Biochemist: How does a nanobody grip a mostly greasy helical surface beside a strand with exposed backbone? That is the problem posed by this late embryogenesis abundant protein from Flavobacteriales.

The target sequence is MKNLKYIAIGLGSFLGIRYLLSLKRAGEKVVIKVSGQRDQITAQGISIRIHYNIQNPTRATIKMTPPLIKLSSGGQLLASSTMQEVEIPSSVKDAKGRIIMNAFAETGNITTKILVPWLSVVAISPQLLTRLQSNDPADKVKIDIETFTQLFTMAGDYPYQEKTSVSL

The starting nanobody is QVQLQESGGGLVQAGGSLRLSCAASGSIFIFDAMGWYRQAPGKLRELVAAITSDGLTKYADSVKGRFTISRDNAKNTVYLQMNSLKAEDTAVYYCNAFRVVNDRLLLYWGQGTQVTVSS

The two are predicted to dock like this:
């Protein structure tokens, strides 16, 4: 829940609190655009190709952890990028591995692949095996793509997530 | 032609055990995954257990700790050891296997075997 992700900062005056809230709201303008498509069927599972672009539309420098991506269908987890965090090519990182997003910076279109193991597919339903490889529009499967990161700003550190759905 | 043949079903009292077997004939290939599904009257077919060619397993929550899946790749056979059987385990159990060929999934089903658990 987003409201549980924010840390209240007690710096004293009412004006200090209003200033920090404005910085927090500026940090919430980080934009993560995500889409996905089926890549290939392999002996280990179905790979899903994820396209994303991360944008800092503000004049403040924001640092972020490498994003974590989760794929689910019908509320059940299919795969995650926990063992293969999303890499942002040519990114500048600080000593803690945080990605530095300068004012108005963006990553551009980045592509990654996530393997959905067969055991995850069959655990949801046997029909999903057939639907994920079908070209029939009636057989398309709704996949939820959730992207998670931790943002680090002058106002504090807070988690951020974005959810989108694709039909595969 | 690949055919999957289940065996080992039948009538058993609650708390008892059964061992299902499913042998694949007509194939020289090792399947990428094999598994067991079940369907009770009026319900959708659901996963019971699955096993990959390299031995990774997945179980339905309702059978964890009671059922064990295994396979013998040399015999193209998958087994389901069912212990501590309950009335709710009553269903037709279907064997399933699949393999990947050239970016395509080839899916095979057995005809099913009845398991009935009496109280």
């Amino acid at each position: 829940m987003k409201n549980l992700k924010y840390i209240a900062i007690g710096l004293g005056s009412f004006l200090g609190i209003r200033y920090l809230l404005s910085l927090k709201r500026a940090g919430e303008k980080v934009v993560i655009k995500v889409s996905g498509q089926r890549d290939q069927i392999t002996a280990q599972g179905i790979s899903i190709r994820i396209h994303y672009n991360i944008q800092n539309p503000t004049r403040a420098t924001i640092k972020m952890t490498p994003p974590l991506i989760k794929l689910s269908s019908g509320g059940q987890l299919l795969a995650s990028s926990t063992m293969q965090e999303v890499e942002i090519p040519s990114s500048v990182k600080d000593a803690k591995g945080r990605i530095i997003m300068n004012a108005f910076a963006e990553t551009g279109n980045i592509t990654t692949k996530i393997l959905v193991p067969w055991l995850s597919v069959v655990a949801i339903s046997p029909q999903l095996l057939t639907r994920l490889q079908s070209n029939d529009p009636a057989d398309k499967v709704k996949i939820d793509i959730e992207t998670f990161t931790q943002l680090f700003t002058m106002a504090g550190d807070y988690p951020y997530q974005e959810k989108t759905s694709v039909s595969l | 032609q690949v055919q999957l043949q289940e065996s080992g079903g039948g009538l058993v009292q609650a708390g008892g055990s059964l061992r299902l077997s499913c042998a694949a004939s007509g194939s020289i290939f090792i399947f990428d995954a094999m598994g067991w599904y079940r369907q009770a009257p009026g319900k959708l077919r659901e996963l019971v257990a699955a096993i990959t060619s390299d031995g990774l397993t997945k179980y339905a929550d309702s059978v964890k700790g009671r059922f064990t899946i295994s396979r013998d790749n040399a015999k193209n056979t998958v087994y389901l050891q069912m212990n501590s059987l309950k009335a709710e385990d009553t269903a037709v159990y279907y064997c399933n296997a699949f393999r990947v060929v050239n970016d395509r999934l080839l899916l095979y089903w057995g005809q099913g075997t009845q398991v009935t658990v009496s109280s």

Structural biologist: The structures and outcomes here are computed predictions, unverified by measurement. Numbering runs sequentially along each chain, without an antibody scheme. The site comprises the target's helical stretch from W118 to Q133, its strand Q40 to T42, and loop residue A43.

Biochemist: The first step is L56W in the binder's CDR2, where leucine only grazes target L119. Does it enhance binding?

Structural biologist: No, predicted binding falls sharply, and no reliable pose emerges. The indole may be too bulky here, though so marginal a contact explains little.

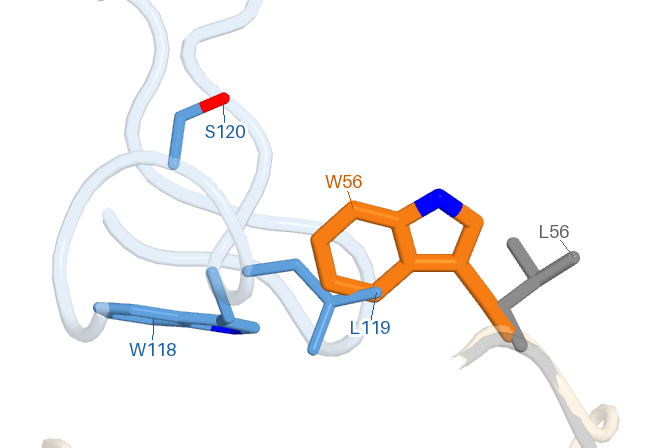
L56W overlaid on the earlier pose near target W118, L119 and S120, with the old side chain gray, the new orange and the target blue. In every panel, a dashed line is a polar contact in that particular model; some don't hold up in repeat predictions, and the text doesn't count them.

Biochemist: V100 in CDR3 rests against target I41, T42 and A43. Is binding lost with V100N?

Structural biologist: Yes, predicted binding declines steeply, with no dependable placement. A polar amide probably pays to shed water where valine packs comfortably.

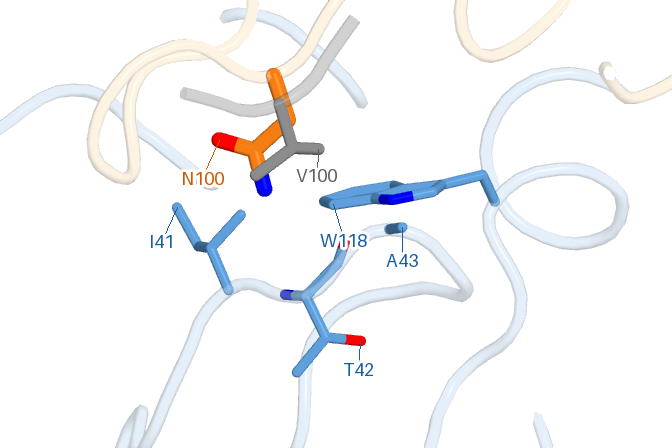
V100N beside target I41, T42, A43 and W118.

Biochemist: CDR3's L107 brushes target L129 and T130. Is binding better after L107F, or not?

Structural biologist: Not better; it is predicted to be much worse. The pose becomes uncertain, perhaps because a rigid ring fits poorly against the helix.

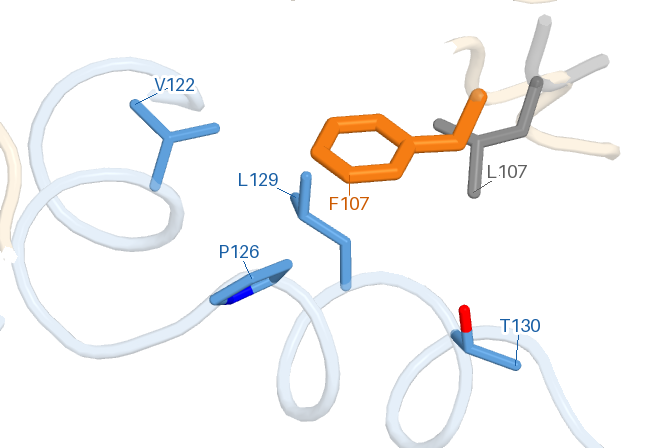
L107F near target V122, P126, L129 and T130.

Biochemist: F98 in CDR3 lies against target W118 and L129. Is the F98Y version a better binder than the best design so far?

Structural biologist: No, it is modelled as far poorer, without a convincing pose. The added hydroxyl may be stranded among nonpolar groups.

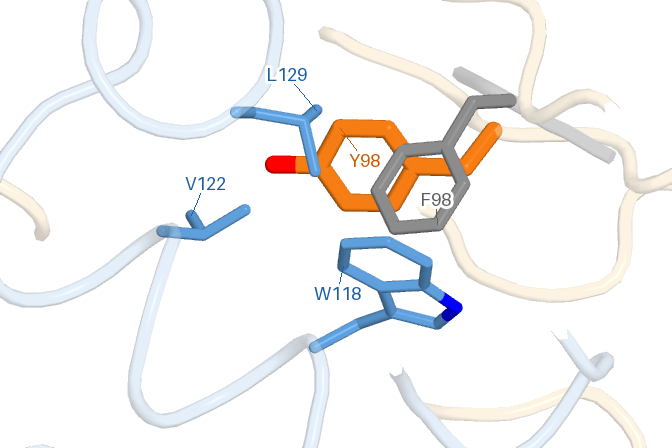
F98Y with target W118, V122 and L129.

Biochemist: Next come D103N and L107I together in CDR3. D103 hydrogen-bonds to the backbone of target I41, while L107 skims L129 and T130. Does the pair enhance binding?

Structural biologist: Yes, it enhances predicted binding, and both are carried forward. N103 keeps the backbone bond, and I107 settles against target L129. A neutral amide may be cheaper to desolvate, or isoleucine may fit more snugly; this step cannot separate them.

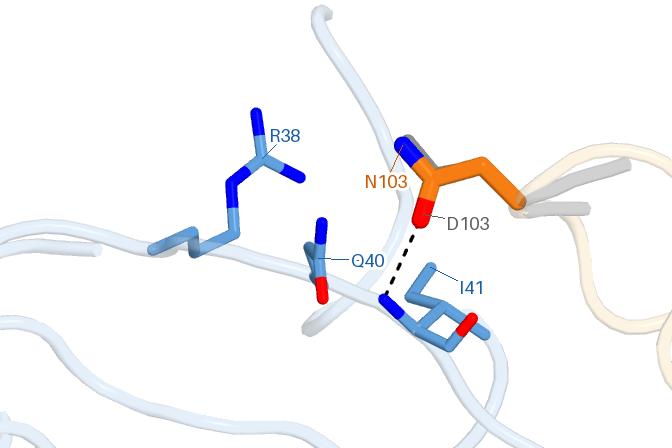
D103N beside target R38, Q40 and I41.

Biochemist: Binder L56 grazes target L119. CDR3's L105 nestles against target W118 and L129, with a backbone hydrogen bond to Q133. Is binding lost with L56I plus L105H?

Structural biologist: Yes, predicted binding drops heavily, leaving no trustworthy pose. A polar imidazole may suit those greasy neighbours badly, but either replacement could be responsible.

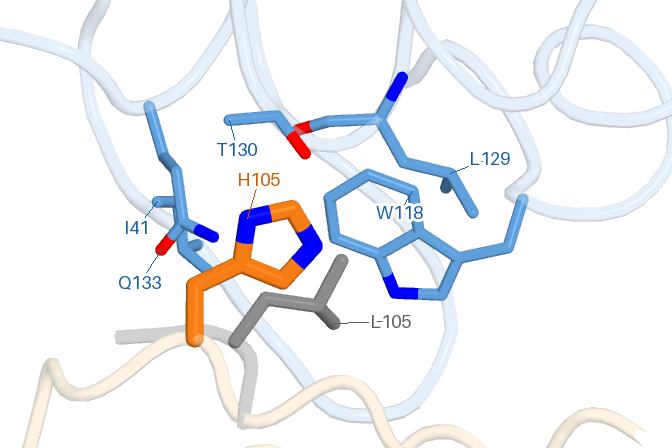
L105H overlaid on the earlier pose near target I41, W118, L129, T130 and Q133.

Biochemist: The same leucines, with the same contacts, now become L56V and L105Y. Is binding better, or not?

Structural biologist: It is computed to be far worse, with no settled pose. Tyrosine could crowd the space by target W118, although valine's share of the effect is unknown.

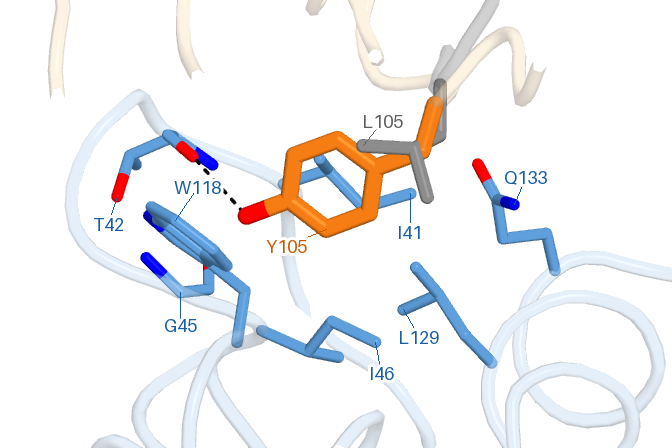
L105Y among target I41, T42, W118, L129 and Q133.

Biochemist: L105I alone changes the branching of the side chain against target W118 and L129. Is this a better binder than the best design so far?

Structural biologist: No, the prediction is for a poorer one. I105 retains W118 and the Q133 bond and packs against I41 and Q133, but leaves L129. Binder N103 gains packing on target I41, while binder D32 loses A43. Shape apparently matters as well as greasiness.

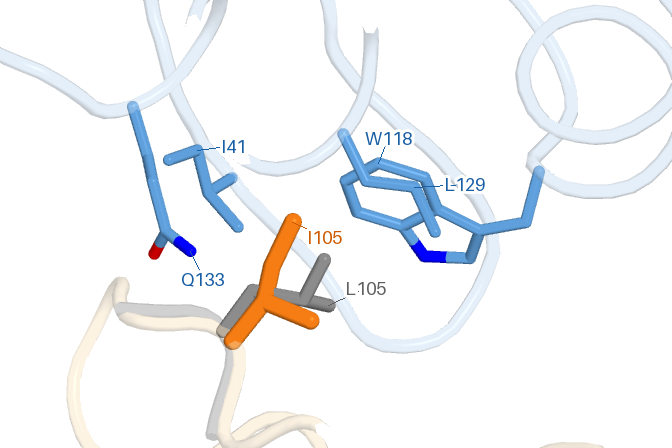
L105I with target I41, W118, L129 and Q133.

Biochemist: Does L105Q, putting an amide against target W118 and L129, enhance binding?

Structural biologist: No, it greatly reduces predicted binding, and the complex cannot be placed with confidence. Glutamine is probably too polar to stand in for leucine.

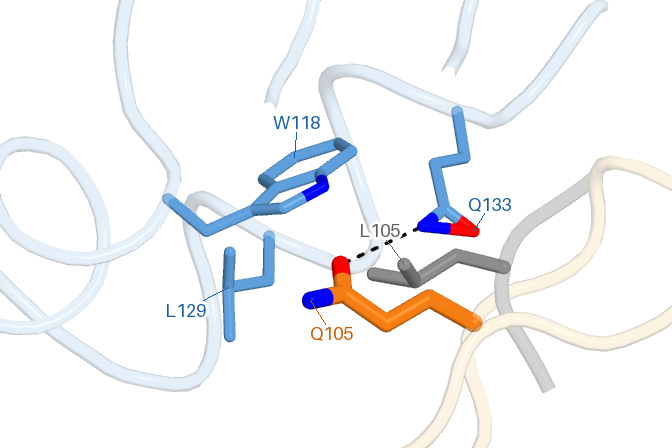
L105Q near target W118, L129 and Q133.

Biochemist: K58 in CDR2 lies across target L119 and A123. Is binding lost with K58R?

Structural biologist: No, a gain is predicted, and arginine stays. It touches the same residues, while binder F98 picks up target V122 and binder V100 picks up W118. The flat guanidinium may cover the helix better, subtly reseating the nanobody.

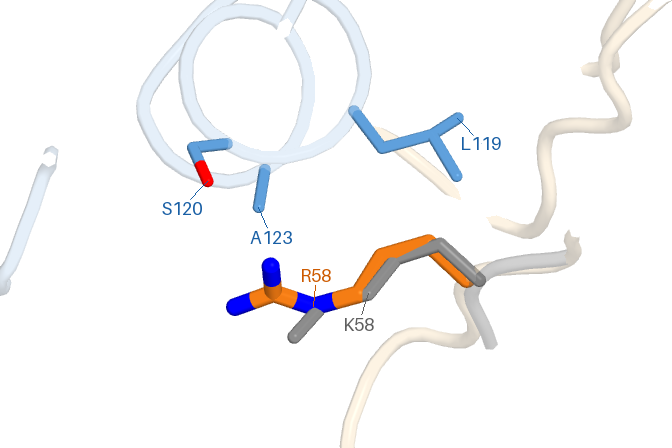
K58R against target L119, S120 and A123.

Biochemist: Now L56I accompanies R58K. Binder L56 lightly meets target L119, and R58 covers L119 and A123. Is binding better, or not?

Structural biologist: It is expected to be much worse, with no credible pose. The earlier lysine design did have one, so isoleucine at 56 probably contributes, for reasons the contacts leave unclear.

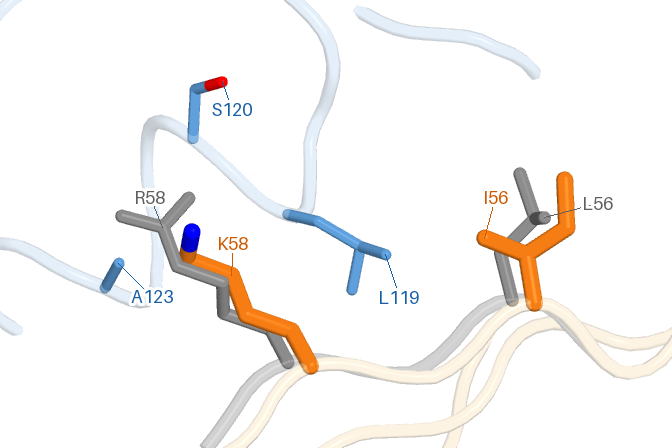
R58K and L56I near target L119, S120 and A123.

Biochemist: D32 in CDR1 leans on target A43. Is the D32S version a better binder than the best design so far?

Structural biologist: No, it is predicted to be poorer. Serine hardly reaches A43, and binder V100 loses target W118, although binder L105 gains packing on Q133. The shorter side chain may give less support at this edge.

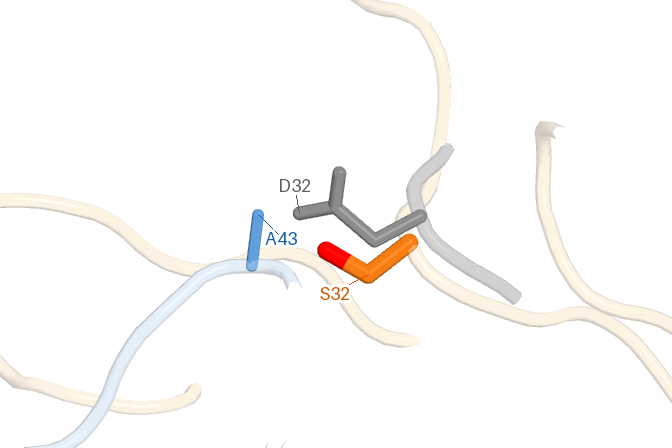
D32S beside target A43.

Biochemist: Does L105F enhance binding? The leucine still meets target W118 and L129 and bonds through its backbone to Q133.

Structural biologist: No, predicted binding is greatly reduced. Phenylalanine keeps those contacts and adds packing on I41 and Q133, yet binder D32 comes off target A43. The ring may wedge the partners apart; touching more residues need not mean fitting better.

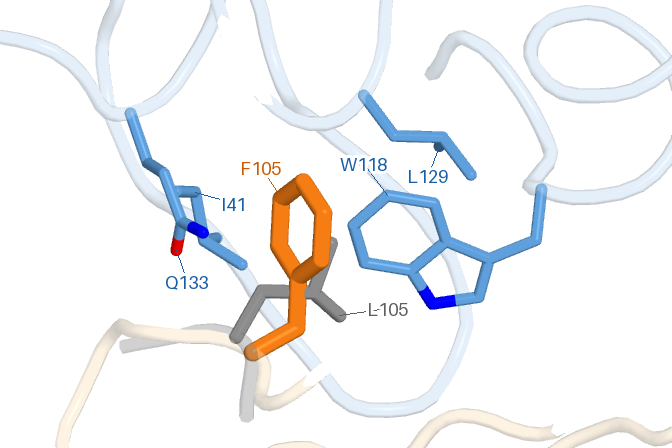
L105F among target I41, W118, L129 and Q133.

Biochemist: T57 in CDR2 makes only glancing contact with target L119. Is binding lost with T57P?

Structural biologist: Yes, modelled binding declines severely, and the pose is unresolved. Proline removes a backbone NH and restricts the chain, possibly distorting CDR2.

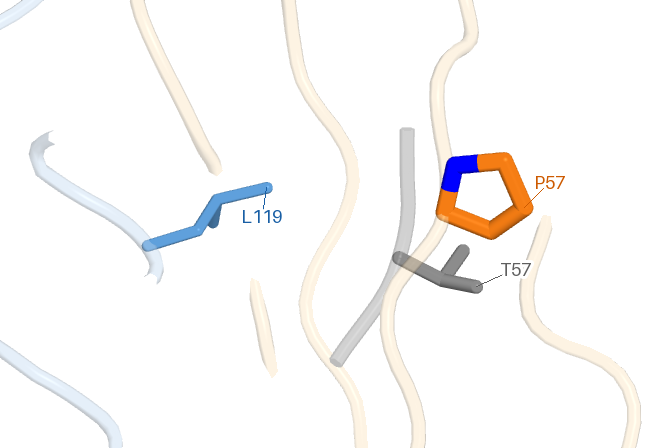
T57P near target L119.

Biochemist: L105H now comes alone, replacing the leucine against target W118 and L129. Is binding better, or not?

Structural biologist: It is far worse in the prediction, with no reliable pose. Histidine is thus enough by itself for a large loss, probably mismatching both shape and polarity.

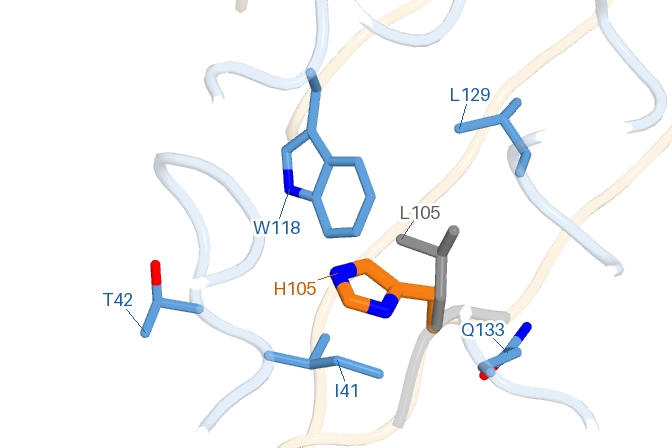
L105H overlaid on the earlier pose beside target I41, T42, W118, L129 and Q133.

Biochemist: Binder D32 touches target A43, and binder F98 spans W118, V122 and L129. Does D32N with F98L make a better binder than the best design so far?

Structural biologist: No, a poorer one is predicted. N32 scarcely meets A43, L98 keeps only V122, and binder L105 loses L129. Binder Y37 gains a hydrogen bond to the target's V122 backbone, and binder I107 reaches Q133. Losing the ring plausibly loosens the core, but neither replacement is isolated.

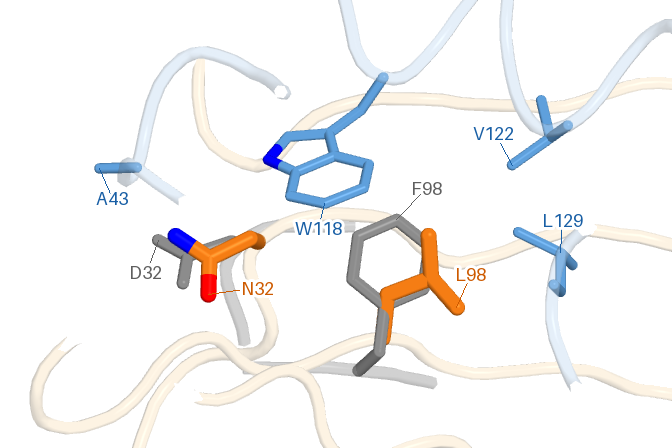
F98L and D32N with target A43, W118, V122 and L129.

Biochemist: Binder N103 hydrogen-bonds to the backbone of target I41. Does N103E enhance binding?

Structural biologist: No, it reduces predicted binding. Glutamate bonds to target Q40 instead, and binder L105 adds packing on Q133. The longer side chain probably overshoots a backbone partner that both aspartate and asparagine can reach.

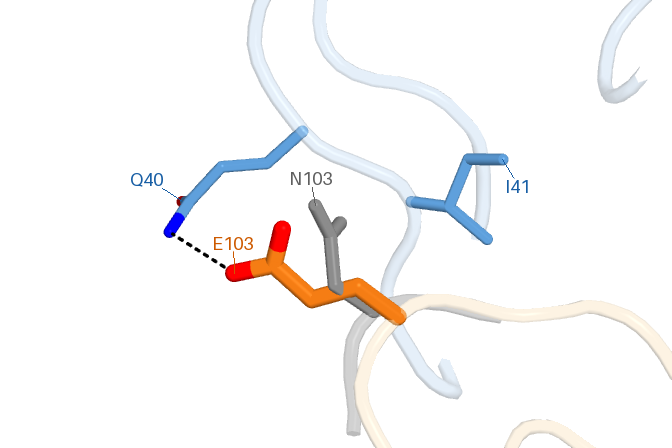
N103E beside target Q40 and I41.

Biochemist: A33 in CDR1 has no consistent contact with the target. Is binding lost with A33V?

Structural biologist: No, binding is predicted to improve, and valine is kept. It reaches target W118, while binder L105 gains packing on Q133. Its extra methyl groups likely fill a gap beside the indole.

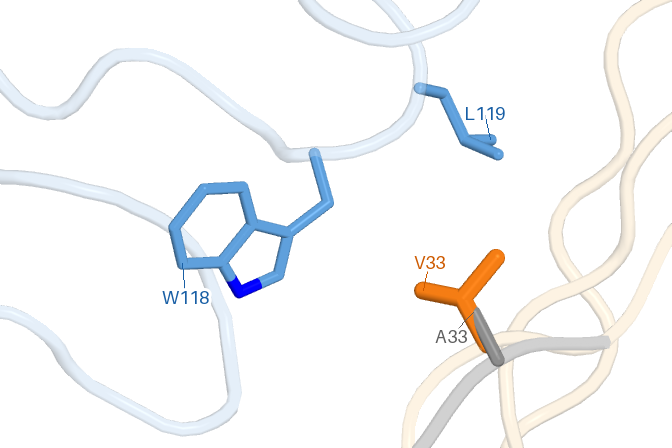
A33V near target W118 and L119.

Biochemist: Which design is best overall?

Structural biologist: The one carrying A33V, K58R, D103N and L107I. It is predicted to bind far better than the start, though its modelled interface is only moderately certain.

Its sequence is QVQLQESGGGLVQAGGSLRLSCAASGSIFIFDVMGWYRQAPGKLRELVAAITSDGLTRYADSVKGRFTISRDNAKNTVYLQMNSLKAEDTAVYYCNAFRVVNNRLLIYWGQGTQVTVSS

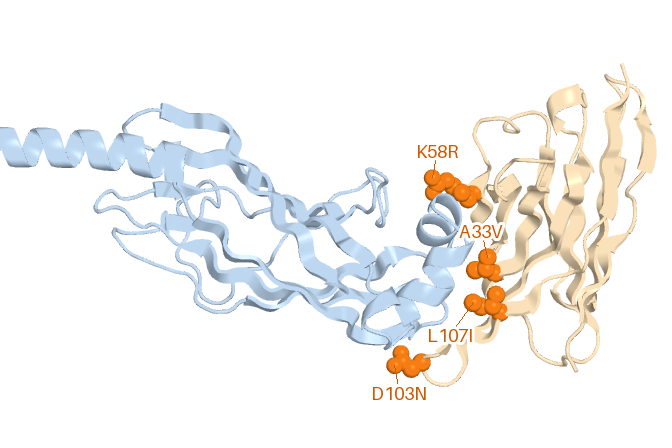
The final complex, with the target pale blue, the binder pale orange and the side chains that differ from the start as orange spheres.

Biochemist: What does this target want from a binder?

Structural biologist: The predictions favor closely fitted nonpolar side chains around target W118 and L129: valine at binder positions 33 and 100, phenylalanine at 98 and leucine at 105. They favor arginine at 58 over target L119 and A123, and aspartate at 32 against A43. Asparagine at 103, bonding to the target's I41 backbone, and isoleucine at 107, against L129, are supported as a pair. Binder Y37, L47, T52 and W109 also rest on the helical surface, but go untested.

The predictions argue against polar replacements at 98, 100 and 105, new rings at 105 and 107, and a longer side chain at 103. They also favor leaving binder L56 and T57 alone, despite their faint contacts.